Q: A methionine lies among charged and polar neighbours on a helix of this target, a TOPRIM domain protein from the TACK group.

The target is: MGSRELLKSLMEWRDQISMRASSETVEIVVEGPKDKEALSLLGIKANYTYAGSLLRDVRELGERRVRGRTFIIMTDFDKEGMKIYGKLKTILTQYGGKLDEGPRNEYRRRGFPKLIEELRGFLERRFPDWDLLLNSQLD

The starting nanobody is: QLQLVESGGGLVQAGGSMRLSCAASGSISLNYAGWHRQAPGKQRELVAAITNYVTYYDDSVKGRFTISRDNTKNTVYLQMNSLKVEDTAVYYCARLGVFGFRDKYWGQGTQVTVSS

What kind of evidence is there?

A: The structures and outcomes are all computed predictions, untested by experiment. Each variant carries swaps in the binder and is compared with the incumbent, the best design so far. Numbering is sequential along each chain.

Q: Estimate whether p.Leu96Trp improves, impairs or maintains binding.

A: It likely improves binding, and is kept. The starting binder has no reliable pose, whereas this CDR3 tryptophan rests on target Met19. A broad ring plausibly suits that flexible, nonpolar side chain.

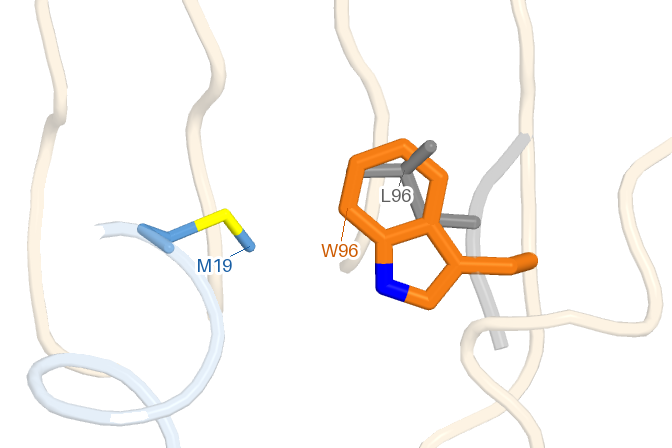
The p.Leu96Trp swap by target Met19, with the old binder laid onto the new pose (old side chain gray, new orange, target blue). The close-ups each come from a single predicted structure, whose polar contacts are dashed; only those that persist from model to model count as bonds in the text.

Q: Do p.Thr51Ser and p.Val54Ala reduce affinity?

A: No, predicted affinity rises greatly, and both carry forward. In CDR2, residue 51 still hydrogen-bonds to target Asp15, and residue 54 still only grazes the helix. The pose shifts: binder Tyr32 gains target Ser18 and Met19, and binder Tyr53 gains Asp15, while CDR3's Phe101 and Arg102 lose packing. Smaller side chains may let the binder settle, though neither swap is isolated.

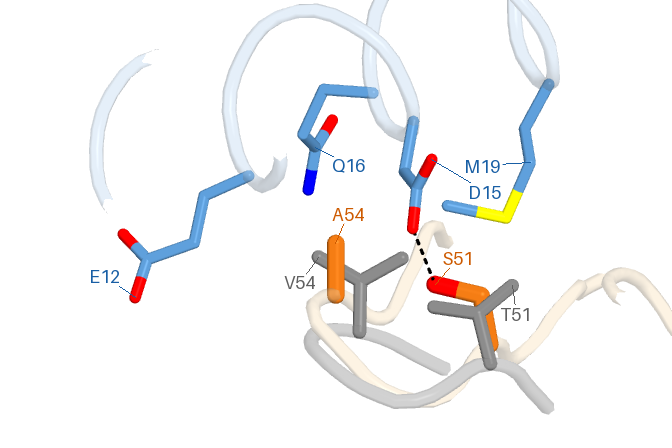
The p.Thr51Ser and p.Val54Ala swaps with target Glu12, Asp15, Gln16 and Met19.

Q: Do p.Tyr53Glu and p.Tyr56Thr leave binding better or worse than the incumbent's?

A: Far worse, by prediction. In CDR2, Glu53 loses target Gln137 but forms a salt bridge with Lys8, and Thr56 adds a hydrogen bond to target Arg20. Binder Tyr32 loses target Ser18. The new polar links may not repay the loss of two rings.

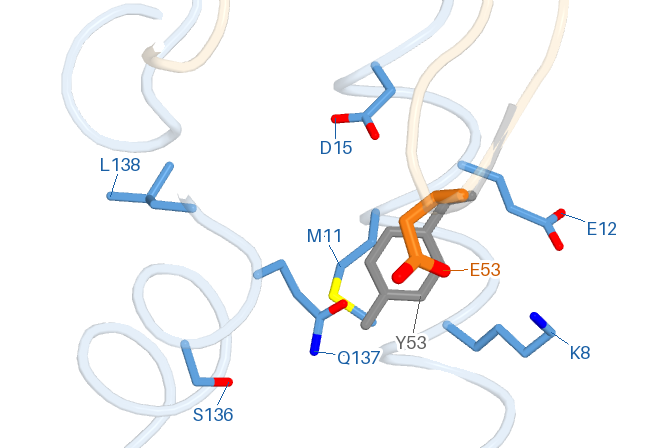
The p.Tyr53Glu swap with target Lys8, Met11, Glu12 and Asp15.

Q: Can you tell me whether p.Ser51Met improves affinity?

A: No, predicted affinity drops sharply. The binder's serine hydrogen-bonds to target Asp15; with methionine, no dependable pose emerges. The longer side chain cannot donate that bond and probably crowds the helix.

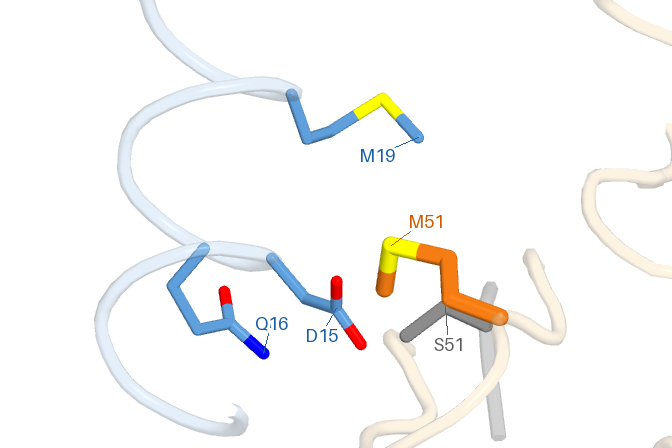
The p.Ser51Met swap with target Asp15, Gln16 and Met19.

Q: Tell me plainly whether p.Ser51Thr with p.Val98Ala helps or harms.

A: It harms modelled binding greatly. Binder Thr51 keeps the bond to target Asp15 and adds Met19, while CDR3's residue 98 only brushes the target either way. The pose moves and binder Trp96 loses target Ser22, which may matter, but either swap could be responsible.

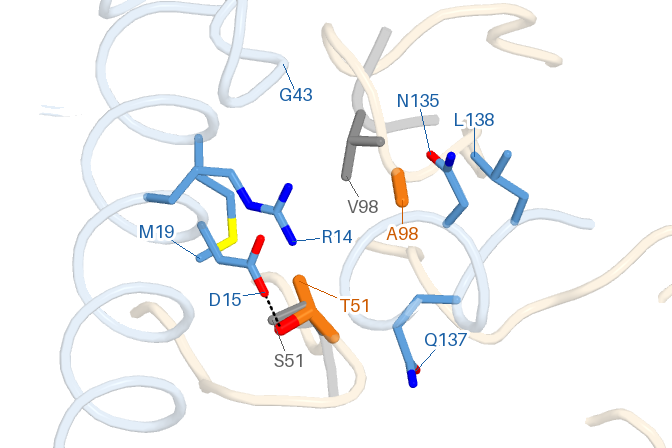
The p.Ser51Thr and p.Val98Ala swaps with target Arg14, Asp15, Met19 and Gly43.

Q: Estimate the effect of p.Tyr53Lys with p.Tyr56Asp.

A: It likely impairs binding severely. Binder Tyr53 lies against target Met11, Glu12, Asp15 and Gln137, and binder Tyr56 against Met19 and Arg20. With charges replacing both rings, the binder has no convincing placement.

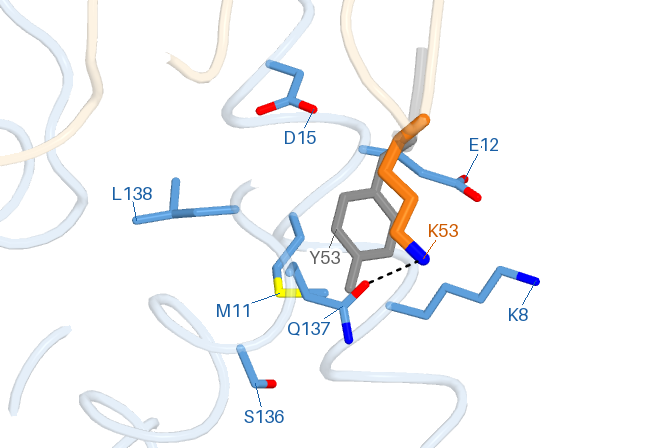
The p.Tyr53Lys swap with target Met11, Glu12, Asp15 and Gln137.

Q: Does p.Ala49Met reduce affinity?

A: Yes, computed affinity falls steeply. Either residue at this CDR2 position touches target Met19, so the contacts don't explain it. There may be room only for a small side chain.

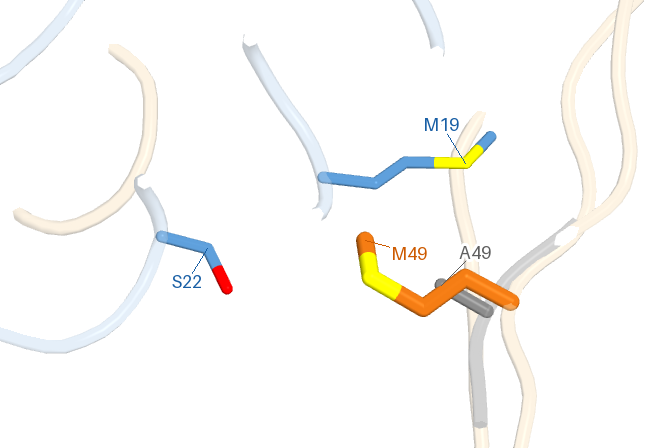
The p.Ala49Met swap with target Met19 and Ser22.

Q: Is binding better or worse with p.Tyr53Thr?

A: Worse, in the model. Binder Thr53 keeps target Glu12 and hydrogen-bonds to Asp15, but gives up Met11 and Gln137. Despite added CDR3 contacts, the ring's reach seems worth more than the new bond.

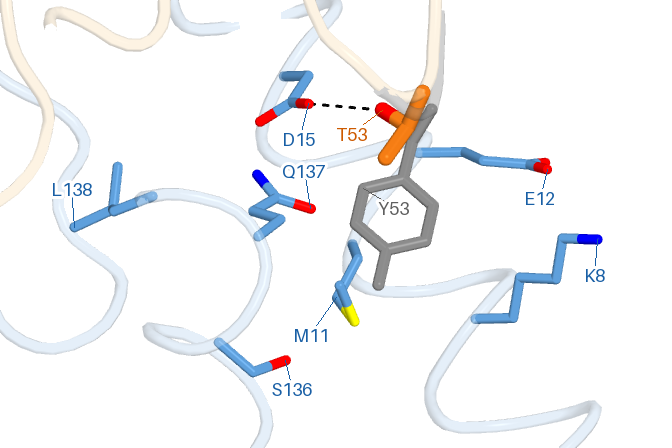
The p.Tyr53Thr swap with target Met11, Glu12, Asp15 and Gln137.

Q: Can you say whether p.Tyr53His with p.Lys104Leu improves affinity?

A: No, expected affinity drops. Binder His53 retains tyrosine's partners and adds a hydrogen bond to target Asp15. In CDR3, Leu104 loses lysine's faint touch on target Ser22, and binder Tyr32 loses Ser18. The two swaps' shares remain unclear.

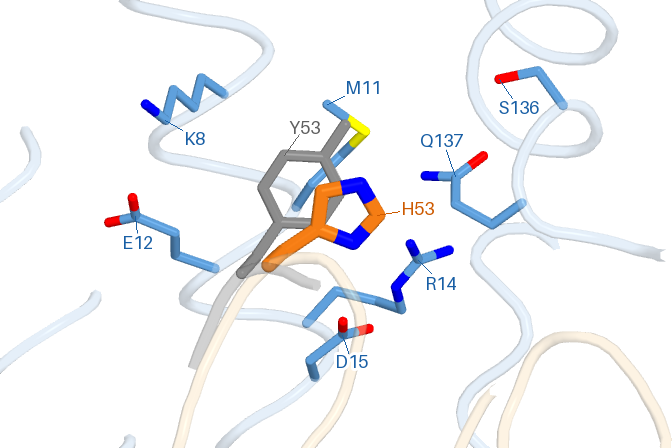
The p.Tyr53His swap with target Met11, Glu12, Asp15 and Gln137.

Q: Plainly, do p.Tyr56Gln and p.Phe99Trp help or harm?

A: They harm predicted binding. Binder Gln56 still meets target Met19 and Arg20. In CDR3, Phe99 only skims target Lys45, whereas Trp99 lies against target Leu41, Leu42, Gly43 and Asn135. That gain may not offset losing the tyrosine ring and binder Thr55's backbone hydrogen bond to target Gln16.

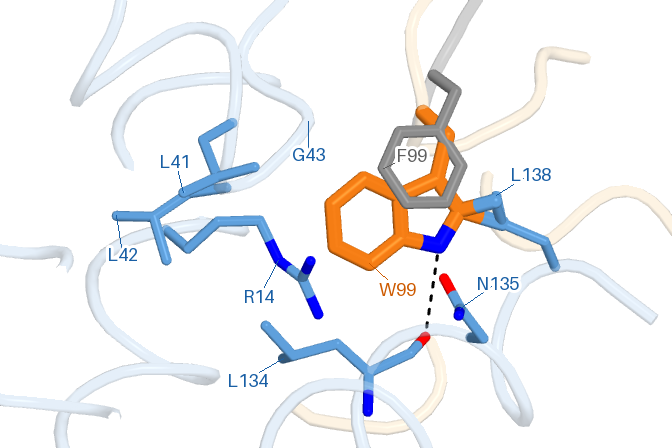
The p.Phe99Trp swap with target Leu41, Leu42, Gly43 and Asn135.

Q: Estimate how p.Trp96Phe with p.Arg102Gly affects binding.

A: It likely impairs it greatly. Binder Phe96 loses tryptophan's hold on target Met19 and Ser22, while CDR3's residue 102 has no lasting contact in either form. The pose shifts, and binder Tyr32 leaves target Asp15 and Ser18. The smaller ring is a plausible cause, though glycine could also loosen the loop.

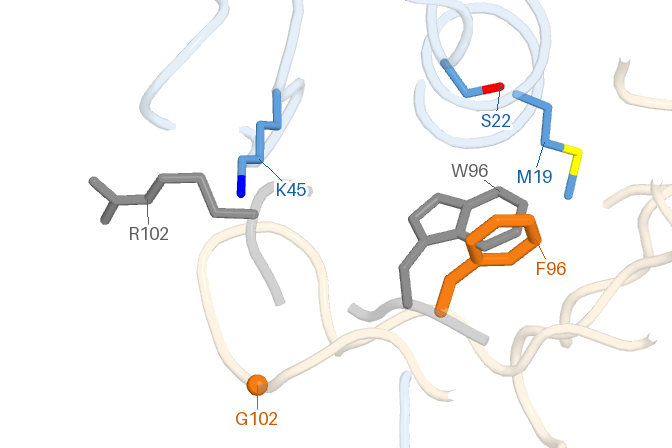
The p.Trp96Phe and p.Arg102Gly swaps with target Met19, Ser22 and Lys45.

Q: Do p.Ala54Lys and p.Lys104Leu reduce affinity?

A: Yes, predicted affinity decreases sharply, and the pose becomes uncertain. Binder Ala54 and Lys104 only graze the target helix. A long lysine at 54 may not fit, but its effect isn't separated.

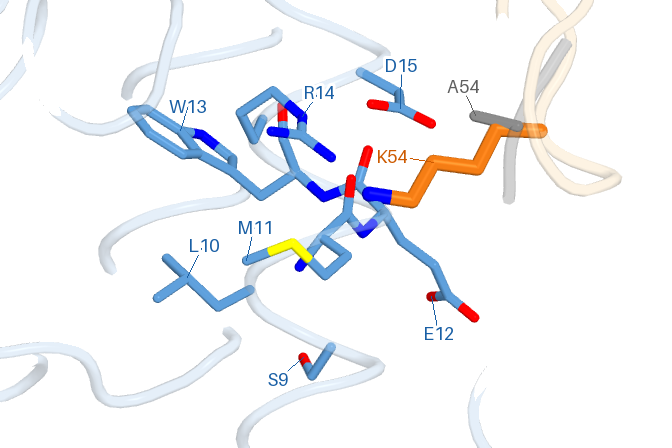
The p.Ala54Lys swap, laid onto the earlier design's pose, with target Met11, Glu12 and Asp15.

Q: Does p.Ala49Leu leave binding better or worse?

A: Far worse, as modelled. Binder Leu49 still touches target Met19, but binder Thr55 loses its bond to Gln16, and Trp96 its contact with target Ser22. As with methionine here, added bulk probably disturbs a close fit.

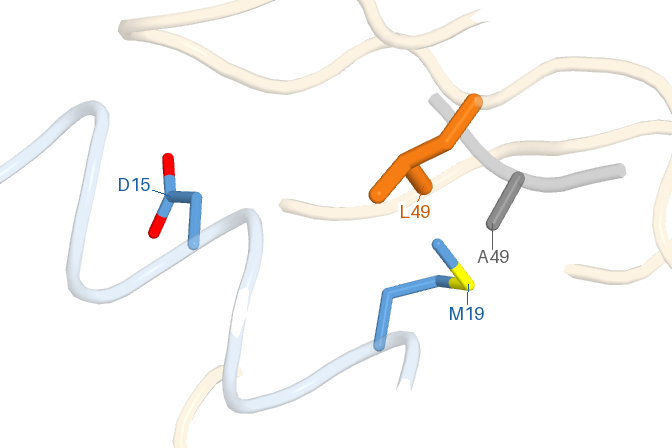
The p.Ala49Leu swap with target Asp15 and Met19.

Q: Can you tell me whether p.Tyr32Phe with p.Phe99Gly improves affinity?

A: Yes, predicted affinity improves, making this the incumbent. In CDR1, Phe32 gives up tyrosine's hydrogen bond to target Asp15 but stays against Asp15, Ser18 and Met19. Binder residue 99 still only skims target Lys45, and binder Phe101 gains a backbone-to-backbone hydrogen bond with target Ser22. Glycine's flexibility may allow that, though the credit belongs to the pair.

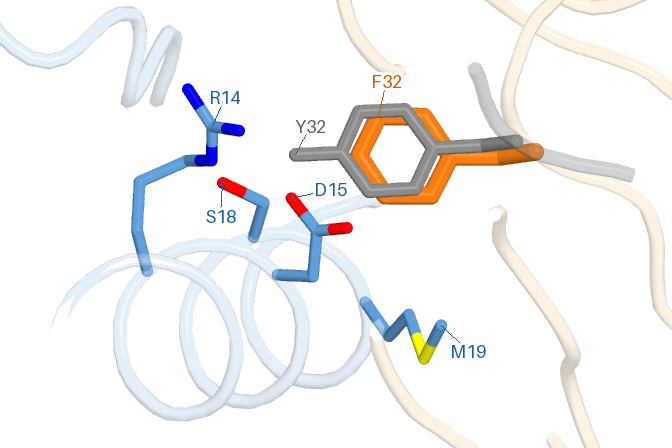
The p.Tyr32Phe swap with target Arg14, Asp15, Ser18 and Met19.

Q: Tell me plainly whether p.Tyr56Ser with p.Lys104Arg helps or harms.

A: It harms computed binding. Binder Ser56 keeps target Met19 but trades packing against Arg20 for a hydrogen bond. The incumbent's Lys104 hydrogen-bonds to target Ser22, whereas arginine finds no stable partner. Binder Phe101 also loses target Ser23. Any of these losses could contribute.

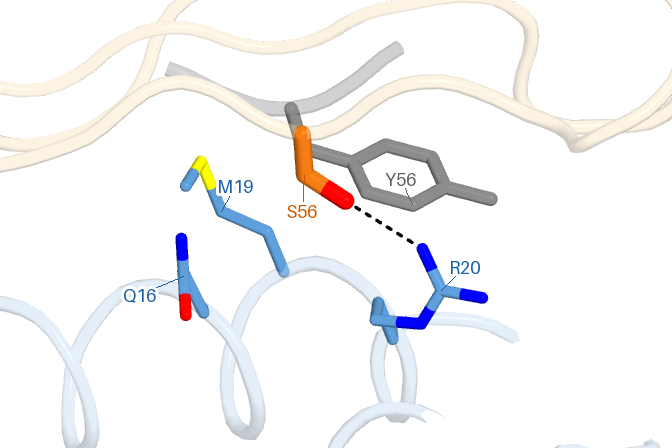
The p.Tyr56Ser swap with target Gln16, Met19 and Arg20.

Q: Estimate what p.Tyr53Leu with p.Ala54Asp does to binding.

A: It likely impairs it severely. Binder Leu53 keeps target Met11 but loses Glu12 and Asp15. Binder residue 54 moves from target Glu12 to a hydrogen bond with Gln16, and binder Phe101 loses its backbone bond. Aspartate may also be unwelcome near this acidic stretch.

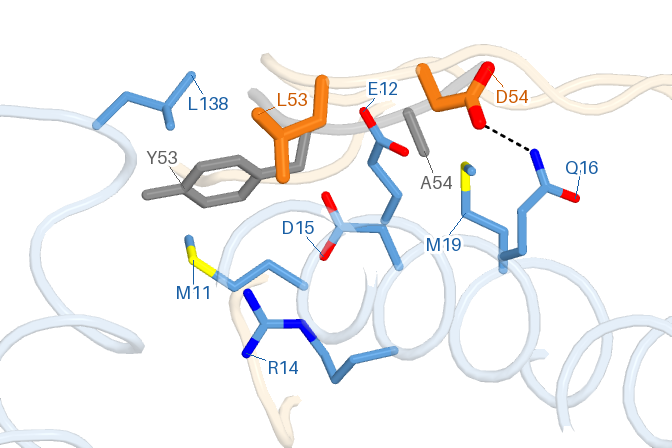
The p.Tyr53Leu and p.Ala54Asp swaps with target Met11, Glu12, Asp15 and Gln16.

Q: Do p.Tyr56Leu and p.Phe101Arg reduce affinity?

A: Yes, modelled affinity decreases. Binder Leu56 retains target Met19 and Arg20. Binder Phe101 spans target Ser22, Ser23, Glu24 and Asn47, whereas arginine merely brushes Lys45. Losing that patch and its backbone bond may outweigh gains elsewhere, such as binder Asn31's hydrogen bond to target Asp15.

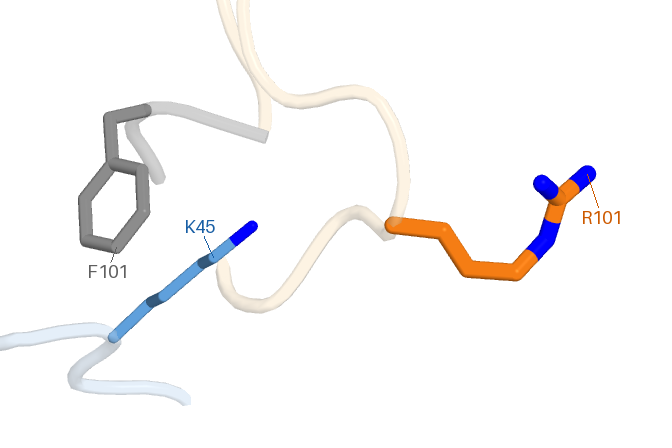
The p.Phe101Arg swap by target Lys45, with the old binder laid onto the new pose.

Q: Which design is best overall?

A: The one combining p.Leu96Trp, p.Thr51Ser, p.Val54Ala, p.Tyr32Phe and p.Phe99Gly. It is predicted to bind far better than the start, with a confidently modelled interface.

Its sequence is: QLQLVESGGGLVQAGGSMRLSCAASGSISLNFAGWHRQAPGKQRELVAAISNYATYYDDSVKGRFTISRDNTKNTVYLQMNSLKVEDTAVYYCARWGVGGFRDKYWGQGTQVTVSS

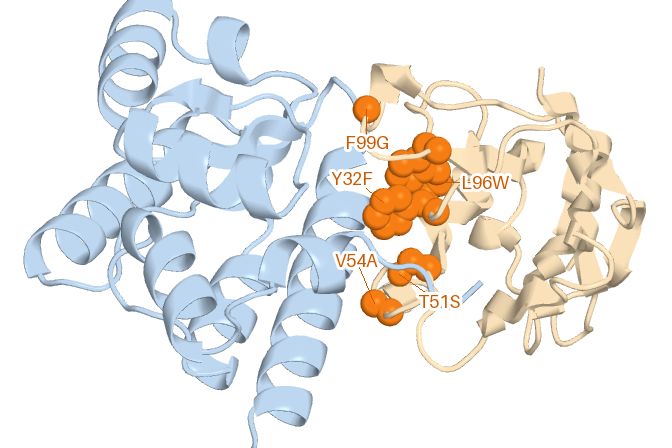
The final complex, target pale blue and binder pale orange, with side chains that differ from the start as orange spheres.

Q: What does this target want from a binder?

A: The predictions favor aromatic rings around target Met19, supplied by binder Phe32, Tyr56 and Trp96, with a small Ala49 alongside. They favor binder Ser51 hydrogen-bonding to target Asp15, a compact Ala54, and Tyr53 spread across target Met11, Glu12 and Asp15. At the helix end, binder Phe101 and Lys104 hold target Ser22. Several of these preferences rest on paired swaps.

The predictions most directly disfavor bulk at binder positions 49 and 51 and shortening Tyr53 to threonine. Every variant that replaces Tyr53 or Tyr56, or puts a charge at 54, also fares worse, even when it gains a hydrogen bond or salt bridge.